# Reading an Antibody Interface on Ribosomal Protein S10

## The starting complex

The target is ribosomal protein S10 from Eustigmatales, a group of algae; the sequence may be one domain of it. S10 belongs to the small ribosomal subunit.

Target sequence: MTKKMYMRCQTHSKKNISKLYFLLKELTKKYNFVFYCVCLPKKIKKYTVLKSPNGDKKSKDQFEIRLYNFLIILLYNSNLLNNILKNILYFFKPNILVKISHTIK

The binder is an antibody Fv, a heavy variable domain paired with a light one.

Starting design, VH then VL: VH: EVQLQQSGPELVKPGASVKVSCKASGYTFTDYNMYWVKQNHGESLEWIAYIFPVLDITFYNQKFQGKATVTLDKSSSTAFMHLNSLTSEDSAVYYCARPDEEHVFWGQGTLVTVSA VL: QAVVTQESALTTSPGETVTLTCRSSTGAAALPGRVNWVQEKPDHLFSGLIGVGNKRFPGVPARFSGSLTGDKAVLTITGAQTEDEAIYFCALLDPDYTVFGGGTKLTVL

Structure prediction before any mutation:
Amino acid sequence: MTKKMYMRCQTHSKKNISKLYFLLKELTKKYNFVFYCVCLPKKIKKYTVLKSPNGDKKSKDQFEIRLYNFLIILLYNSNLLNNILKNILYFFKPNILVKISHTIK
Amino acid sequence: EVQLQQSGPELVKPGASVKVSCKASGYTFTDYNMYWVKQNHGESLEWIAYIFPVLDITFYNQKFQGKATVTLDKSSSTAFMHLNSLTSEDSAVYYCARPDEEHVFWGQGTLVTVSA
Amino acid sequence: QAVVTQESALTTSPGETVTLTCRSSTGAAALPGRVNWVQEKPDHLFSGLIGVGNKRFPGVPARFSGSLTGDKAVLTITGAQTEDEAIYFCALLDPDYTVFGGGTKLTVL
Repeated sequence: MTKKMYMRCQTHSKKNISKLYFLLKELTKKYNFVFYCVCLPKKIKKYTVLKSPNGDKKSKDQFEIRLYNFLIILLYNSNLLNNILKNILYFFKPNILVKISHTIK
Repeated sequence: EVQLQQSGPELVKPGASVKVSCKASGYTFTDYNMYWVKQNHGESLEWIAYIFPVLDITFYNQKFQGKATVTLDKSSSTAFMHLNSLTSEDSAVYYCARPDEEHVFWGQGTLVTVSA
Repeated sequence: QAVVTQESALTTSPGETVTLTCRSSTGAAALPGRVNWVQEKPDHLFSGLIGVGNKRFPGVPARFSGSLTGDKAVLTITGAQTEDEAIYFCALLDPDYTVFGGGTKLTVL
């Protein structure tokens, strides 16, 4: 019975998405599943950080953080894959926010 | 009971190599990730390598690329870290660790001393 | 390559509230989801304290909390206890690798 999983990923780093993609590709060589990655509209968030110790606002820096959004769709047959994915995603958890659903909303 | 048992201390000469082991017990070795960490003189920690035993894949910190090589023996639930071309800067305590969402388990550490 | 900076040592008393800070050279330590906190007790006993989203690991006492303030990540111990005497590391999660700070030695007298 083919199951479907939707992984909505948000991250500030394209490099970590590339690492996740690489691990998923390698995993397809060992387990029977396929996946697709879909880019979603990104979000840009701006942050202001004061560089001066005295808090002088004219000595501030502004950071622009791009929040990349991706949808990964997995088609799989084995519940064993769920545990493996959980542990792989843990490596990325500090850098990639992943929301998992089994239905498209 | 999860345990990470590391090999004993090593005293080696500059230019030599060393192999540190981390034997895991109390869980299925391939179900969890591991990493190696260096602690300089009880001070800062540096991440060396992050290991995915299920795939036999290791990601290395760029600083340790070429210095450290990780291998696995799944039959003995053991990870190995080989450090080559040792210098005094490599003298440190090396830890293996197994994180999950509930706990972070650490090995007891392996002291490596590089002395002329 | 980020440099992560922590106080080298702090002293507090039982019952006092103490704050430990973590800054990075890139400012990334002040961003959501970037810093984890780890405790090292004597004999190299490492324990995770605060993870992604400033979430305490299971079994970590409620007196430990993580927050973001200005350009820093902050670990707060509300009502410090003598067993909290330890070294506290922040780990900055970088896109390519994790960077640890130098650690803060907390003394509770």

Binder residues carry the prefix H: or L:, and residues without a prefix belong to the target. Numbering runs sequentially along each chain as shown.

The heavy chain does most of the work. CDR-H2 lays a greasy ridge against the target's helices: H:Phe52 sits on Leu23, Ile88 and Phe91, with H:Leu55, H:Ile57 and H:Phe59 spread along Phe22, Leu23 and their neighbors. In CDR-H1, the backbone of H:Asp31 and the side chain of H:Asn33 both hydrogen-bond to Asn87. In CDR-H3, H:Glu101 forms a salt bridge with Lys93. The light chain covers the edge, where L:Asp96 pairs with Lys15.

Every structure here, and every shift in binding, comes from computation and not from an experiment. Whether any of these designs really binds is unknown. Each mutant is compared with the parent, the best design so far.

## CDR-H2 and its neighbors

The first mutant combines H:phenylalanine 52 to tryptophan, H:isoleucine 57 to valine and L:valine 52 to methionine. In the parent, H:Phe52 covers Leu23, Ile88 and Phe91, H:Ile57 covers Phe22, Leu23 and Glu26, and L:Val52 rests on Lys93. The mutant is predicted to bind worse, so the parent stays. The model settles on no reliable placement for the new side chains. Perhaps tryptophan is simply too large for the space phenylalanine fills.

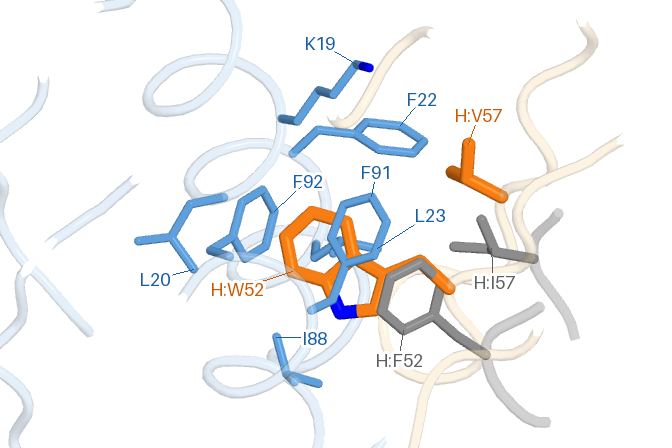
H:phenylalanine 52 to tryptophan and H:isoleucine 57 to valine, laid onto the parent's pose near Leu23, Phe22 and Phe91, with the old side chains gray, the new ones orange and the target's residues blue. Here and below, any dashes link polar atoms that lie close in one sampled model; the text follows the consensus of the predictions, so the two can differ.

The next mutant carries H:tyrosine 50 to phenylalanine, H:leucine 55 to arginine and L:aspartate 94 to alanine. H:Tyr50 lies against Phe91, H:Leu55 against Leu23, Glu26 and Leu27, while L:Asp94 only brushes Asn16 and Asn95. Predicted affinity decreases, and the parent is kept. The new contacts cannot be read with confidence. One likely cost is placing a charged arginine where a greasy leucine met other greasy side chains.

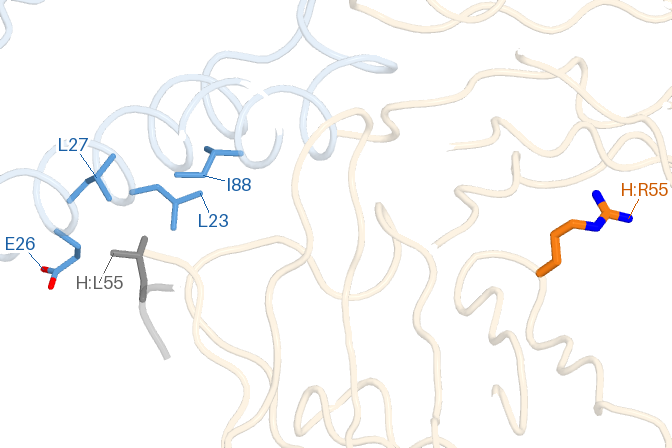
H:leucine 55 to arginine, laid onto the parent's pose, with Leu23, Glu26, Leu27 and Ile88.

Now come H:asparagine 33 to serine, H:phenylalanine 52 to threonine and L:leucine 31 to isoleucine. The H:Asn33 side chain hydrogen-bonds to the backbone of Asn87, H:Phe52 fills its greasy site, and L:Leu31 has no lasting contact with the target. The modelled interaction gets weaker; the parent survives. No dependable pose emerges for the swaps. Threonine is small and partly polar, so it probably cannot replace the ring's greasy surface.

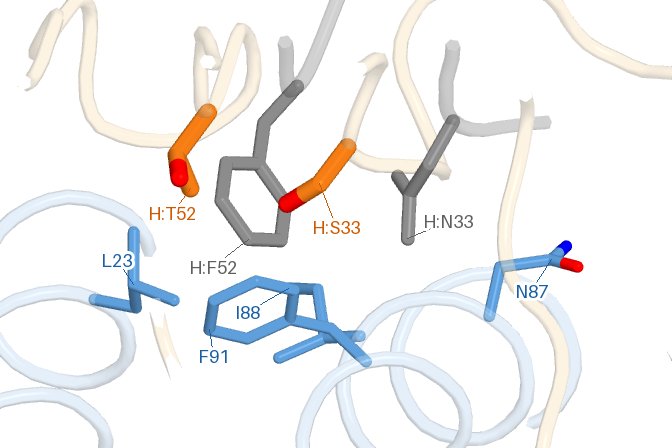
H:phenylalanine 52 to threonine and H:asparagine 33 to serine, laid onto the parent's pose, with Leu23, Asn87, Ile88 and Phe91.

Another mutant joins H:aspartate 31 to glutamine, H:phenylalanine 59 to tyrosine and L:proline 95 to tryptophan. The backbone of H:Asp31 bonds to Asn87, H:Phe59 packs among Lys19, Phe22, Leu23 and Phe91, and L:Pro95 leans on Ser13. These swaps are predicted to diminish binding, and the parent remains. Their new contacts stay unresolved. The bulk of tryptophan at L:95 may be hard to fit at this edge, though the other two swaps could matter as much.

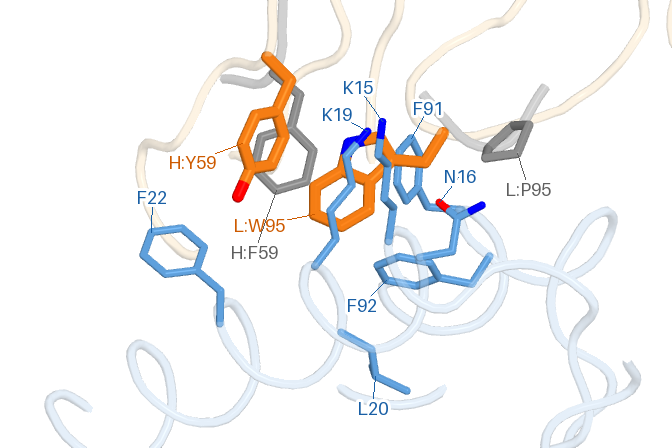
L:proline 95 to tryptophan and H:phenylalanine 59 to tyrosine, laid onto the parent's pose, with Lys15, Asn16, Lys19, Phe22 and Phe91.

Here the swaps are H:phenylalanine 52 to methionine and L:arginine 34 to lysine. H:Phe52 holds the same greasy site as before, and L:Arg34 just grazes His12 and Asn95. The mutant is predicted to bind worse than the parent, which is retained. The model gives no trustworthy new contacts. Methionine is greasy but has no ring, which suggests that aromatic character matters beside Phe91.

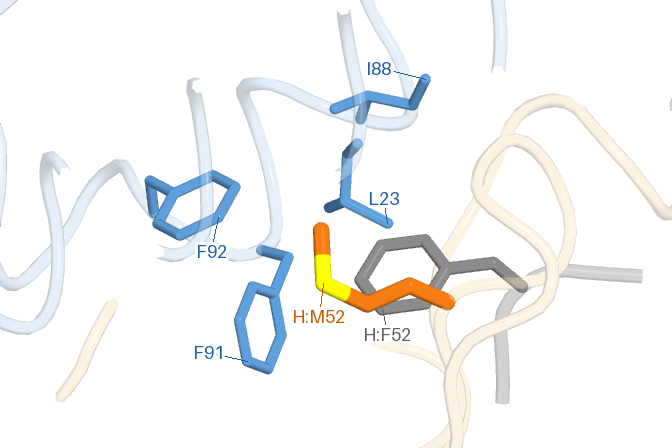
H:phenylalanine 52 to methionine, laid onto the parent's pose, with Leu23, Ile88, Phe91 and Phe92.

## CDR-H3 and the target's Tyr90–Lys93 stretch

This mutant changes two neighbors, H:aspartate 100 to tryptophan and H:glutamate 101 to phenylalanine. The backbone of H:Asp100 bonds to Tyr90; H:Glu101 packs on Tyr90 and pairs its charge with Lys93. Predicted affinity decreases, leaving the parent in place. Where the two aromatic side chains would go is uncertain. The plainest inference is that phenylalanine cannot replace the salt bridge to Lys93.

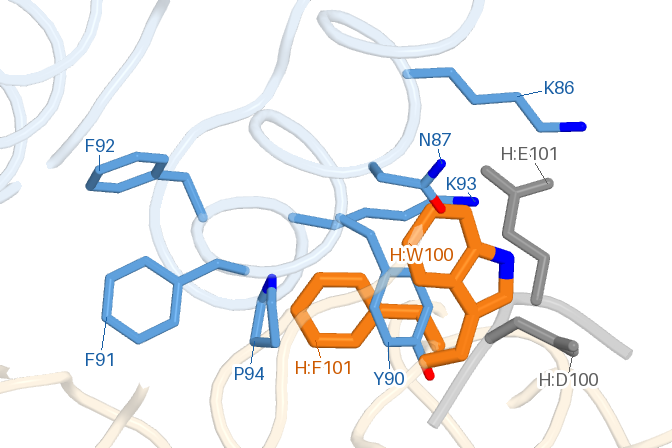
H:glutamate 101 to phenylalanine and H:aspartate 100 to tryptophan, laid onto the parent's pose, with Asn87, Tyr90, Lys93 and Pro94.

## CDR-H2 beside CDR-L1

Back on the ridge, H:leucine 55 to tyrosine is paired with L:leucine 31 to alanine. H:Leu55 touches Leu23, Glu26 and Leu27, whereas L:Leu31 has no steady partner. The modelled interaction gets weaker, and the parent carries on. Again, the predicted pose is too uncertain to interpret. Tyrosine is bulkier and more polar than leucine, so it may fit this greasy site poorly.

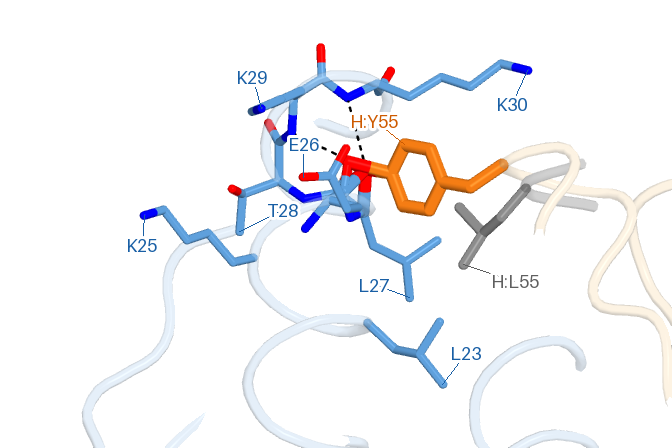
H:leucine 55 to tyrosine, with Leu23, Glu26, Leu27 and Lys30 of the target.

The following mutant has H:phenylalanine 52 to tyrosine and L:glycine 27 to glutamine. H:Phe52 meets Leu23, Ile88 and Phe91; L:Gly27 meets nothing consistently. Binding is predicted to be worse, so the parent is unchanged. No firm contacts can be assigned. Tyrosine keeps the ring but adds a polar hydroxyl, perhaps a poor match for greasy surroundings.

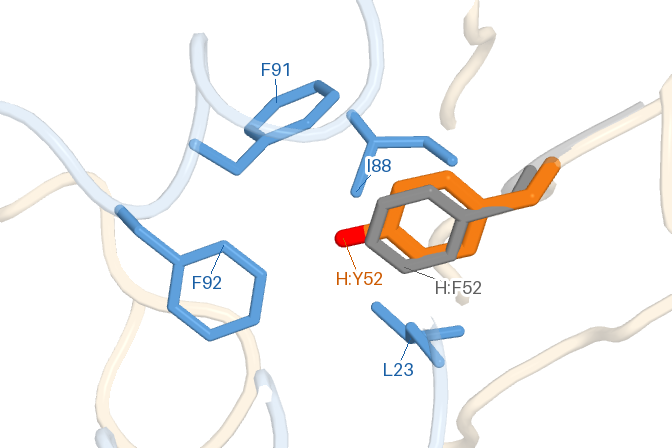
H:phenylalanine 52 to tyrosine, with Leu23, Ile88, Phe91 and Phe92 of the target.

## CDR-H2 with CDR-H3 and the light-chain loops

Two contact residues change next: H:phenylalanine 59 to methionine and H:glutamate 101 to aspartate. H:Phe59 spans Lys19, Phe22, Leu23 and Phe91, and H:Glu101 holds Tyr90 and Lys93. Together the swaps are predicted to diminish binding, and the parent stands. The contacts that follow are unclear. Aspartate keeps the negative charge but is shorter, so it may reach Lys93 less well.

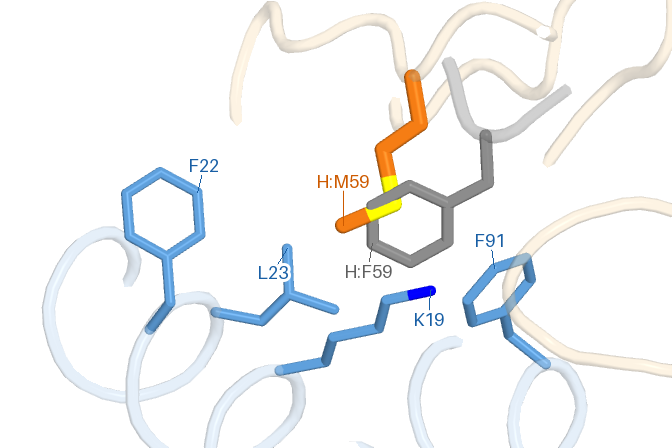
H:phenylalanine 59 to methionine, with Lys19, Phe22, Leu23 and Phe91 of the target.

H:tyrosine 50 to phenylalanine returns, now with L:leucine 31 to tyrosine and L:aspartate 94 to glutamine. H:Tyr50 packs on Phe91, L:Leu31 has no settled contact, and L:Asp94 skims Asn16 and Asn95. Predicted affinity goes down; the parent is kept. The model is unsure of the new pose, and the contacts do not explain the drop, since phenylalanine still offers Phe91 a ring.

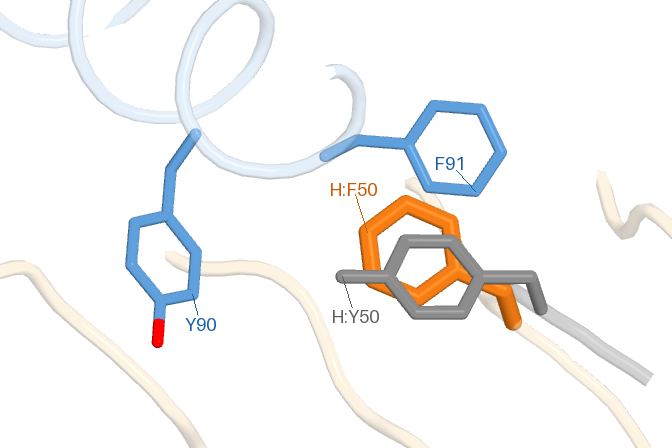
H:tyrosine 50 to phenylalanine, with Tyr90 and Phe91 of the target.

The next pair is H:valine 54 to leucine and L:arginine 34 to glutamate. H:Val54 packs on Tyr31 and Ile84 while its backbone bonds to Lys30; L:Arg34 touches His12 and Asn95 only lightly. This mutant is predicted to bind worse, and the parent holds its place. Its contacts cannot be pinned down. The extra bulk of leucine may crowd the spot valine occupies.

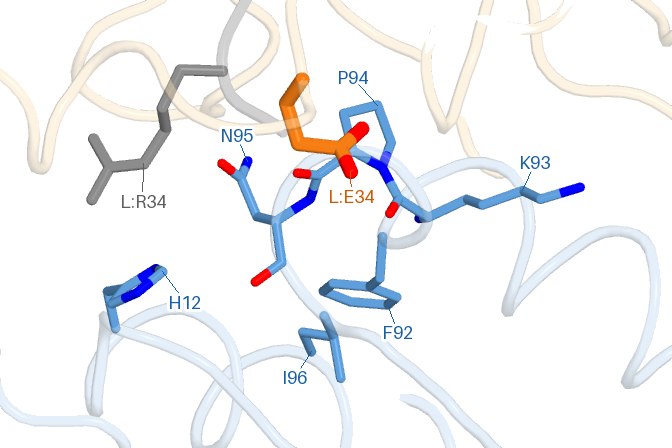
L:arginine 34 to glutamate, laid onto the parent's pose, with His12, Lys93, Pro94 and Asn95.

H:tyrosine 50 to asparagine now joins H:valine 54 to phenylalanine. As before, H:Tyr50 covers Phe91, and H:Val54 packs on Tyr31 and Ile84 with its backbone bonded to Lys30. The modelled interaction weakens, and the parent is retained. The new arrangement is not resolved. Asparagine brings no ring to Phe91, which probably costs packing, but the swap at H:54 is not separated from it.

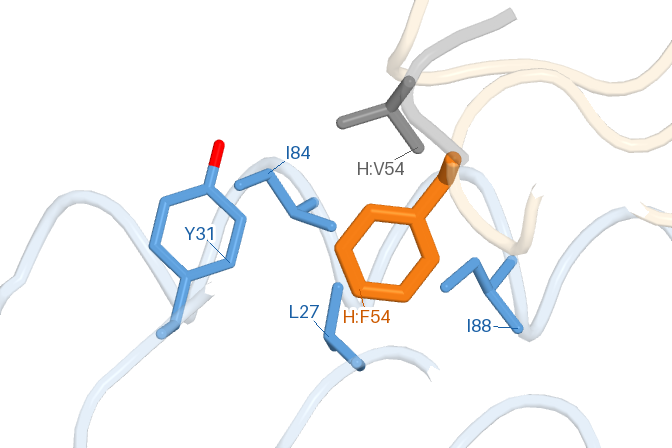
H:valine 54 to phenylalanine, laid onto the parent's pose, with Leu27, Tyr31, Ile84 and Ile88.

## CDR-H1 and CDR-L3

This mutant has H:aspartate 31 to glutamate, L:aspartate 94 to asparagine and L:proline 95 to serine. The backbone of H:Asp31 bonds to Asn87, L:Asp94 grazes Asn16 and Asn95, and L:Pro95 packs on Ser13. It is predicted to bind better and becomes the new parent. H:Glu31 keeps the backbone bond and adds a side-chain bond to Asn83; the backbone of L:Ser95 bonds to Asn16. L:Asn94 still only brushes Asn95, and L:Val52 lets go of Lys93. The longer acid at H:31 plausibly reaches a partner that aspartate does not, but the swaps are not tested apart.

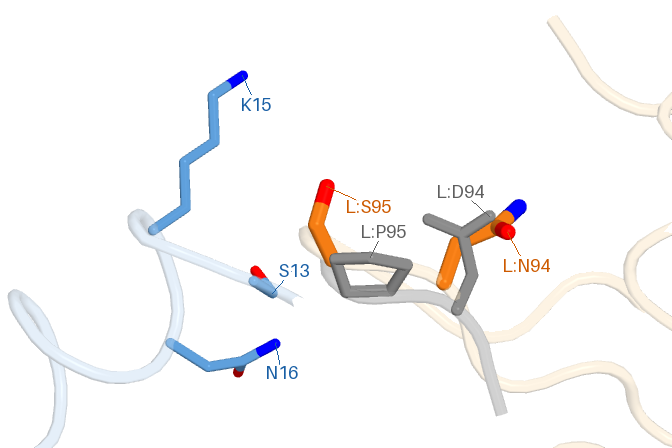
L:proline 95 to serine and L:aspartate 94 to asparagine, with Ser13, Lys15 and Asn16 of the target.

## CDR-H1, CDR-H2 and CDR-H3

On the new parent, H:asparagine 33 to serine is combined with H:phenylalanine 52 to tryptophan. The H:Asn33 side chain bonds to the backbone of Asn87, and H:Phe52 packs on Leu23, Ile88 and Phe91. Predicted affinity decreases by a large margin, so the parent is not replaced. No new contact is dependable. Serine is shorter than asparagine and may lose that bond, while tryptophan changes the ridge at the same time.

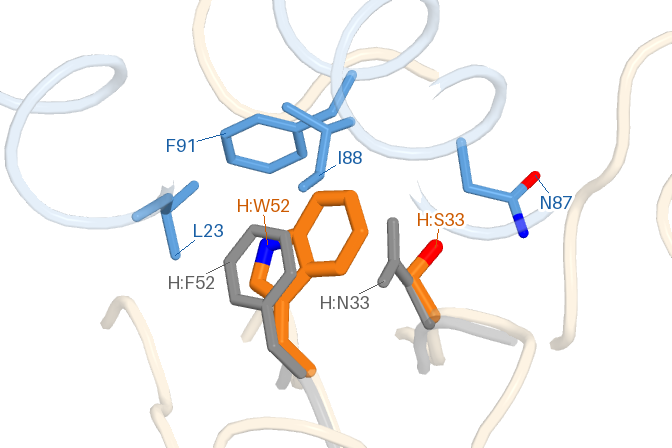
H:phenylalanine 52 to tryptophan and H:asparagine 33 to serine, with Leu23, Asn87, Ile88 and Phe91 of the target.

H:leucine 55 to glycine comes with H:aspartate 100 to tyrosine. H:Leu55 covers Leu23, Glu26 and Leu27, and the backbone of H:Asp100 bonds to Tyr90. The mutant is predicted to bind far worse, and the parent stays. Its pose is not reliable. Glycine has no side chain to pack with, a likely loss on this greasy patch.

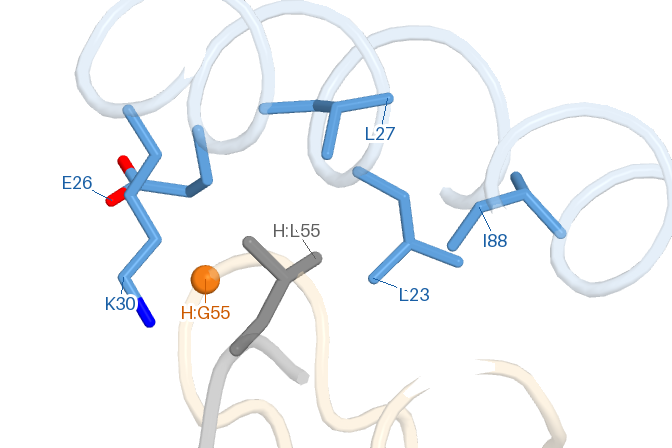
H:leucine 55 to glycine, laid onto the parent's pose, with Leu23, Glu26, Leu27 and Ile88.

## CDR-H2 and the light-chain loops

Three swaps come together: H:valine 54 to aspartate, H:leucine 55 to isoleucine and L:leucine 93 to tryptophan. H:Val54 packs on Tyr31 and Ile84 with a backbone bond to Lys30, H:Leu55 touches Leu23, Glu26 and Leu27, and L:Leu93 sits on Pro94. Predicted binding is essentially unchanged, and the parent is kept. H:Asp54 gains a salt bridge with Lys30 and a bond to Tyr31, and L:Trp93 spreads over Phe91, Pro94 and Asn95. H:Ile55, however, keeps only Leu27. Gains in charge pairing may be offset by greasy contact lost.

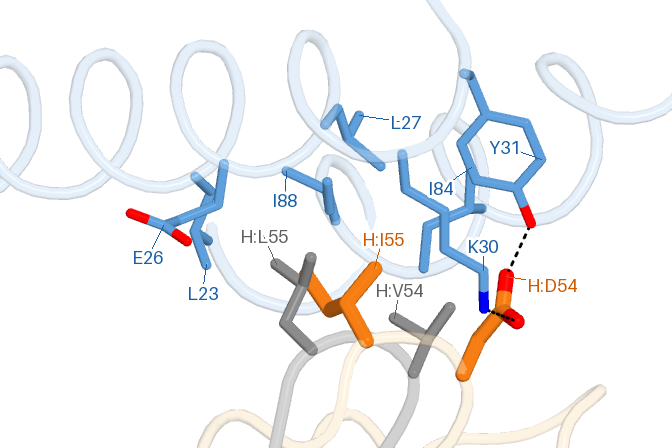
H:valine 54 to aspartate and H:leucine 55 to isoleucine, with Leu27, Lys30, Tyr31 and Ile84 of the target.

The next mutant pairs H:leucine 55 to valine with L:proline 32 to glycine. H:Leu55 has the same three partners, and L:Pro32 has no steady contact. The swaps are predicted to boost binding by a large margin, and this mutant becomes the parent. H:Val55 keeps Glu26 and Leu27 but drops Leu23, while L:Gly32 barely meets Pro94. Nearby, H:Glu31 now packs on Ile84, H:Val54 on Leu27, and L:Asn94 bonds to Asn95. Other contacts disappear, including the H:Val54 backbone bond to Lys30 and the packing of H:Pro99 on Tyr90 and L:Leu93 on Pro94. This mixed picture does not explain so large a gain, and neither swap can claim it alone.

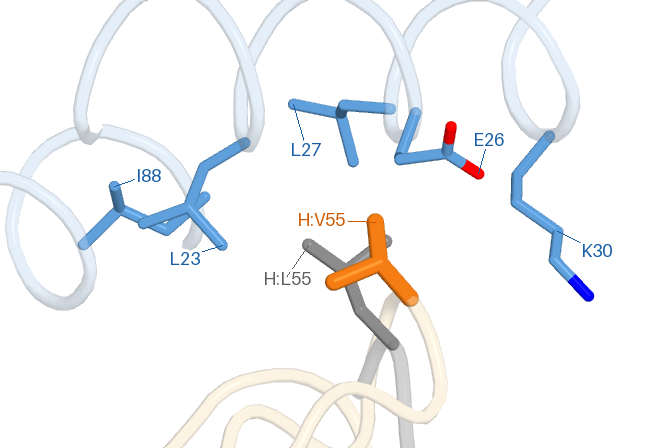
H:leucine 55 to valine, with Leu23, Glu26, Leu27, Lys30 and Ile88 of the target.

## CDR-L1

The swaps here are L:alanine 30 to leucine and L:glycine 33 to tyrosine, neither of which replaces a residue with a steady target contact. The modelled interaction gets stronger, and the mutant is carried forward as the parent. L:Leu30 still touches nothing consistently, and L:Tyr33 only grazes Pro94. The changes lie next door: L:Arg34 shifts from Pro94 to Phe91, packing there and bonding to its backbone, and H:Tyr32 bonds to Asn83. L:Asn94 loses its bond to Asn95, and L:Ser95 its backbone bond to Phe91. The benefit may therefore be indirect, through a better-placed L:Arg34.

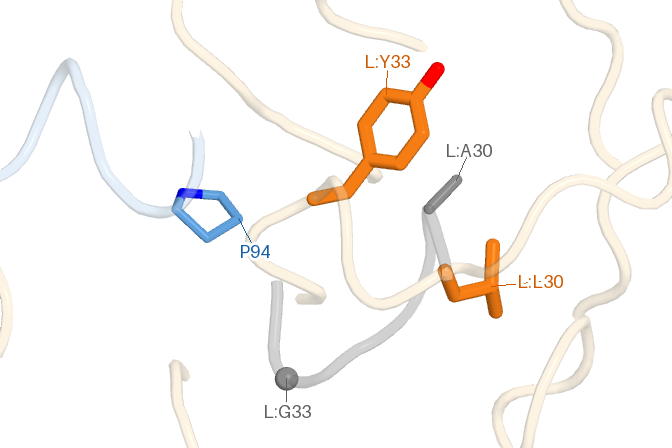
L:glycine 33 to tyrosine and L:alanine 30 to leucine, with the old binder laid onto the new pose near Pro94.

## The final design

That last mutant is the best design overall, predicted to bind far better than the start. It carries H:Glu31, H:Val55, L:Leu30, L:Gly32, L:Tyr33, L:Asn94 and L:Ser95.

Final design, VH then VL: VH: EVQLQQSGPELVKPGASVKVSCKASGYTFTEYNMYWVKQNHGESLEWIAYIFPVVDITFYNQKFQGKATVTLDKSSSTAFMHLNSLTSEDSAVYYCARPDEEHVFWGQGTLVTVSA VL: QAVVTQESALTTSPGETVTLTCRSSTGAALLGYRVNWVQEKPDHLFSGLIGVGNKRFPGVPARFSGSLTGDKAVLTITGAQTEDEAIYFCALLNSDYTVFGGGTKLTVL

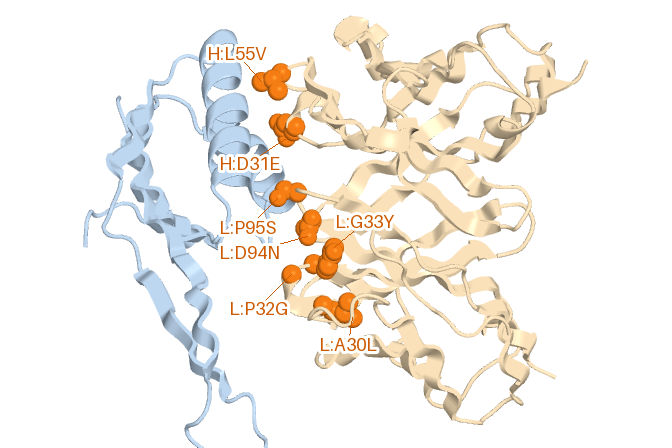
The whole final complex, with the target pale blue, the binder pale orange and the side chains that differ from the start shown as orange spheres.

## What this target wants from a binder

The predictions favor a greasy CDR-H2 ridge over the target's helices. Phenylalanine is the best-supported choice at H:52: larger, smaller, more polar and ringless replacements all appear in mutants predicted to bind worse, though always alongside another swap. Keep H:Phe59, H:Ile57 and H:Tyr50 too, with the same caution. At H:55, a mid-sized greasy side chain suits Glu26 and Leu27. Valine appears in a mutant with a large predicted gain and isoleucine in one with no predicted change, while arginine, tyrosine and glycine appear in mutants with predicted losses. At H:54, valine looks safe, larger greasy residues look unfavorable, and aspartate is tolerated in its one combination.

Around this ridge, polar groups do the anchoring. The predictions favor glutamate at H:31, where it can reach Asn83, and asparagine at H:33, facing the backbone of Asn87. They also favor keeping H:Glu101 opposite Lys93; both a shorter acid and an uncharged ring there accompany a predicted loss of affinity. H:Asp100 is best left alone, since bulky aromatic swaps there coincide with predicted losses.

On the light chain, asparagine at L:94 and serine at L:95 suit the edge near Asn16 and Asn95, and L:Asp96 supplies a negative charge for Lys19. L:Arg34 is worth keeping: it reaches the backbone of Tyr90, Phe91 and Lys93 in the final model. The L:30, L:32 and L:33 swaps belong to mutants with predicted gains, but their separate effects remain unknown.

Avoid, above all, breaking up the ridge with polar, oversized or missing side chains, and avoid removing the acid that faces Lys93. Every swap was modelled in combination with at least one other, so these are preferences to test one at a time, not settled rules.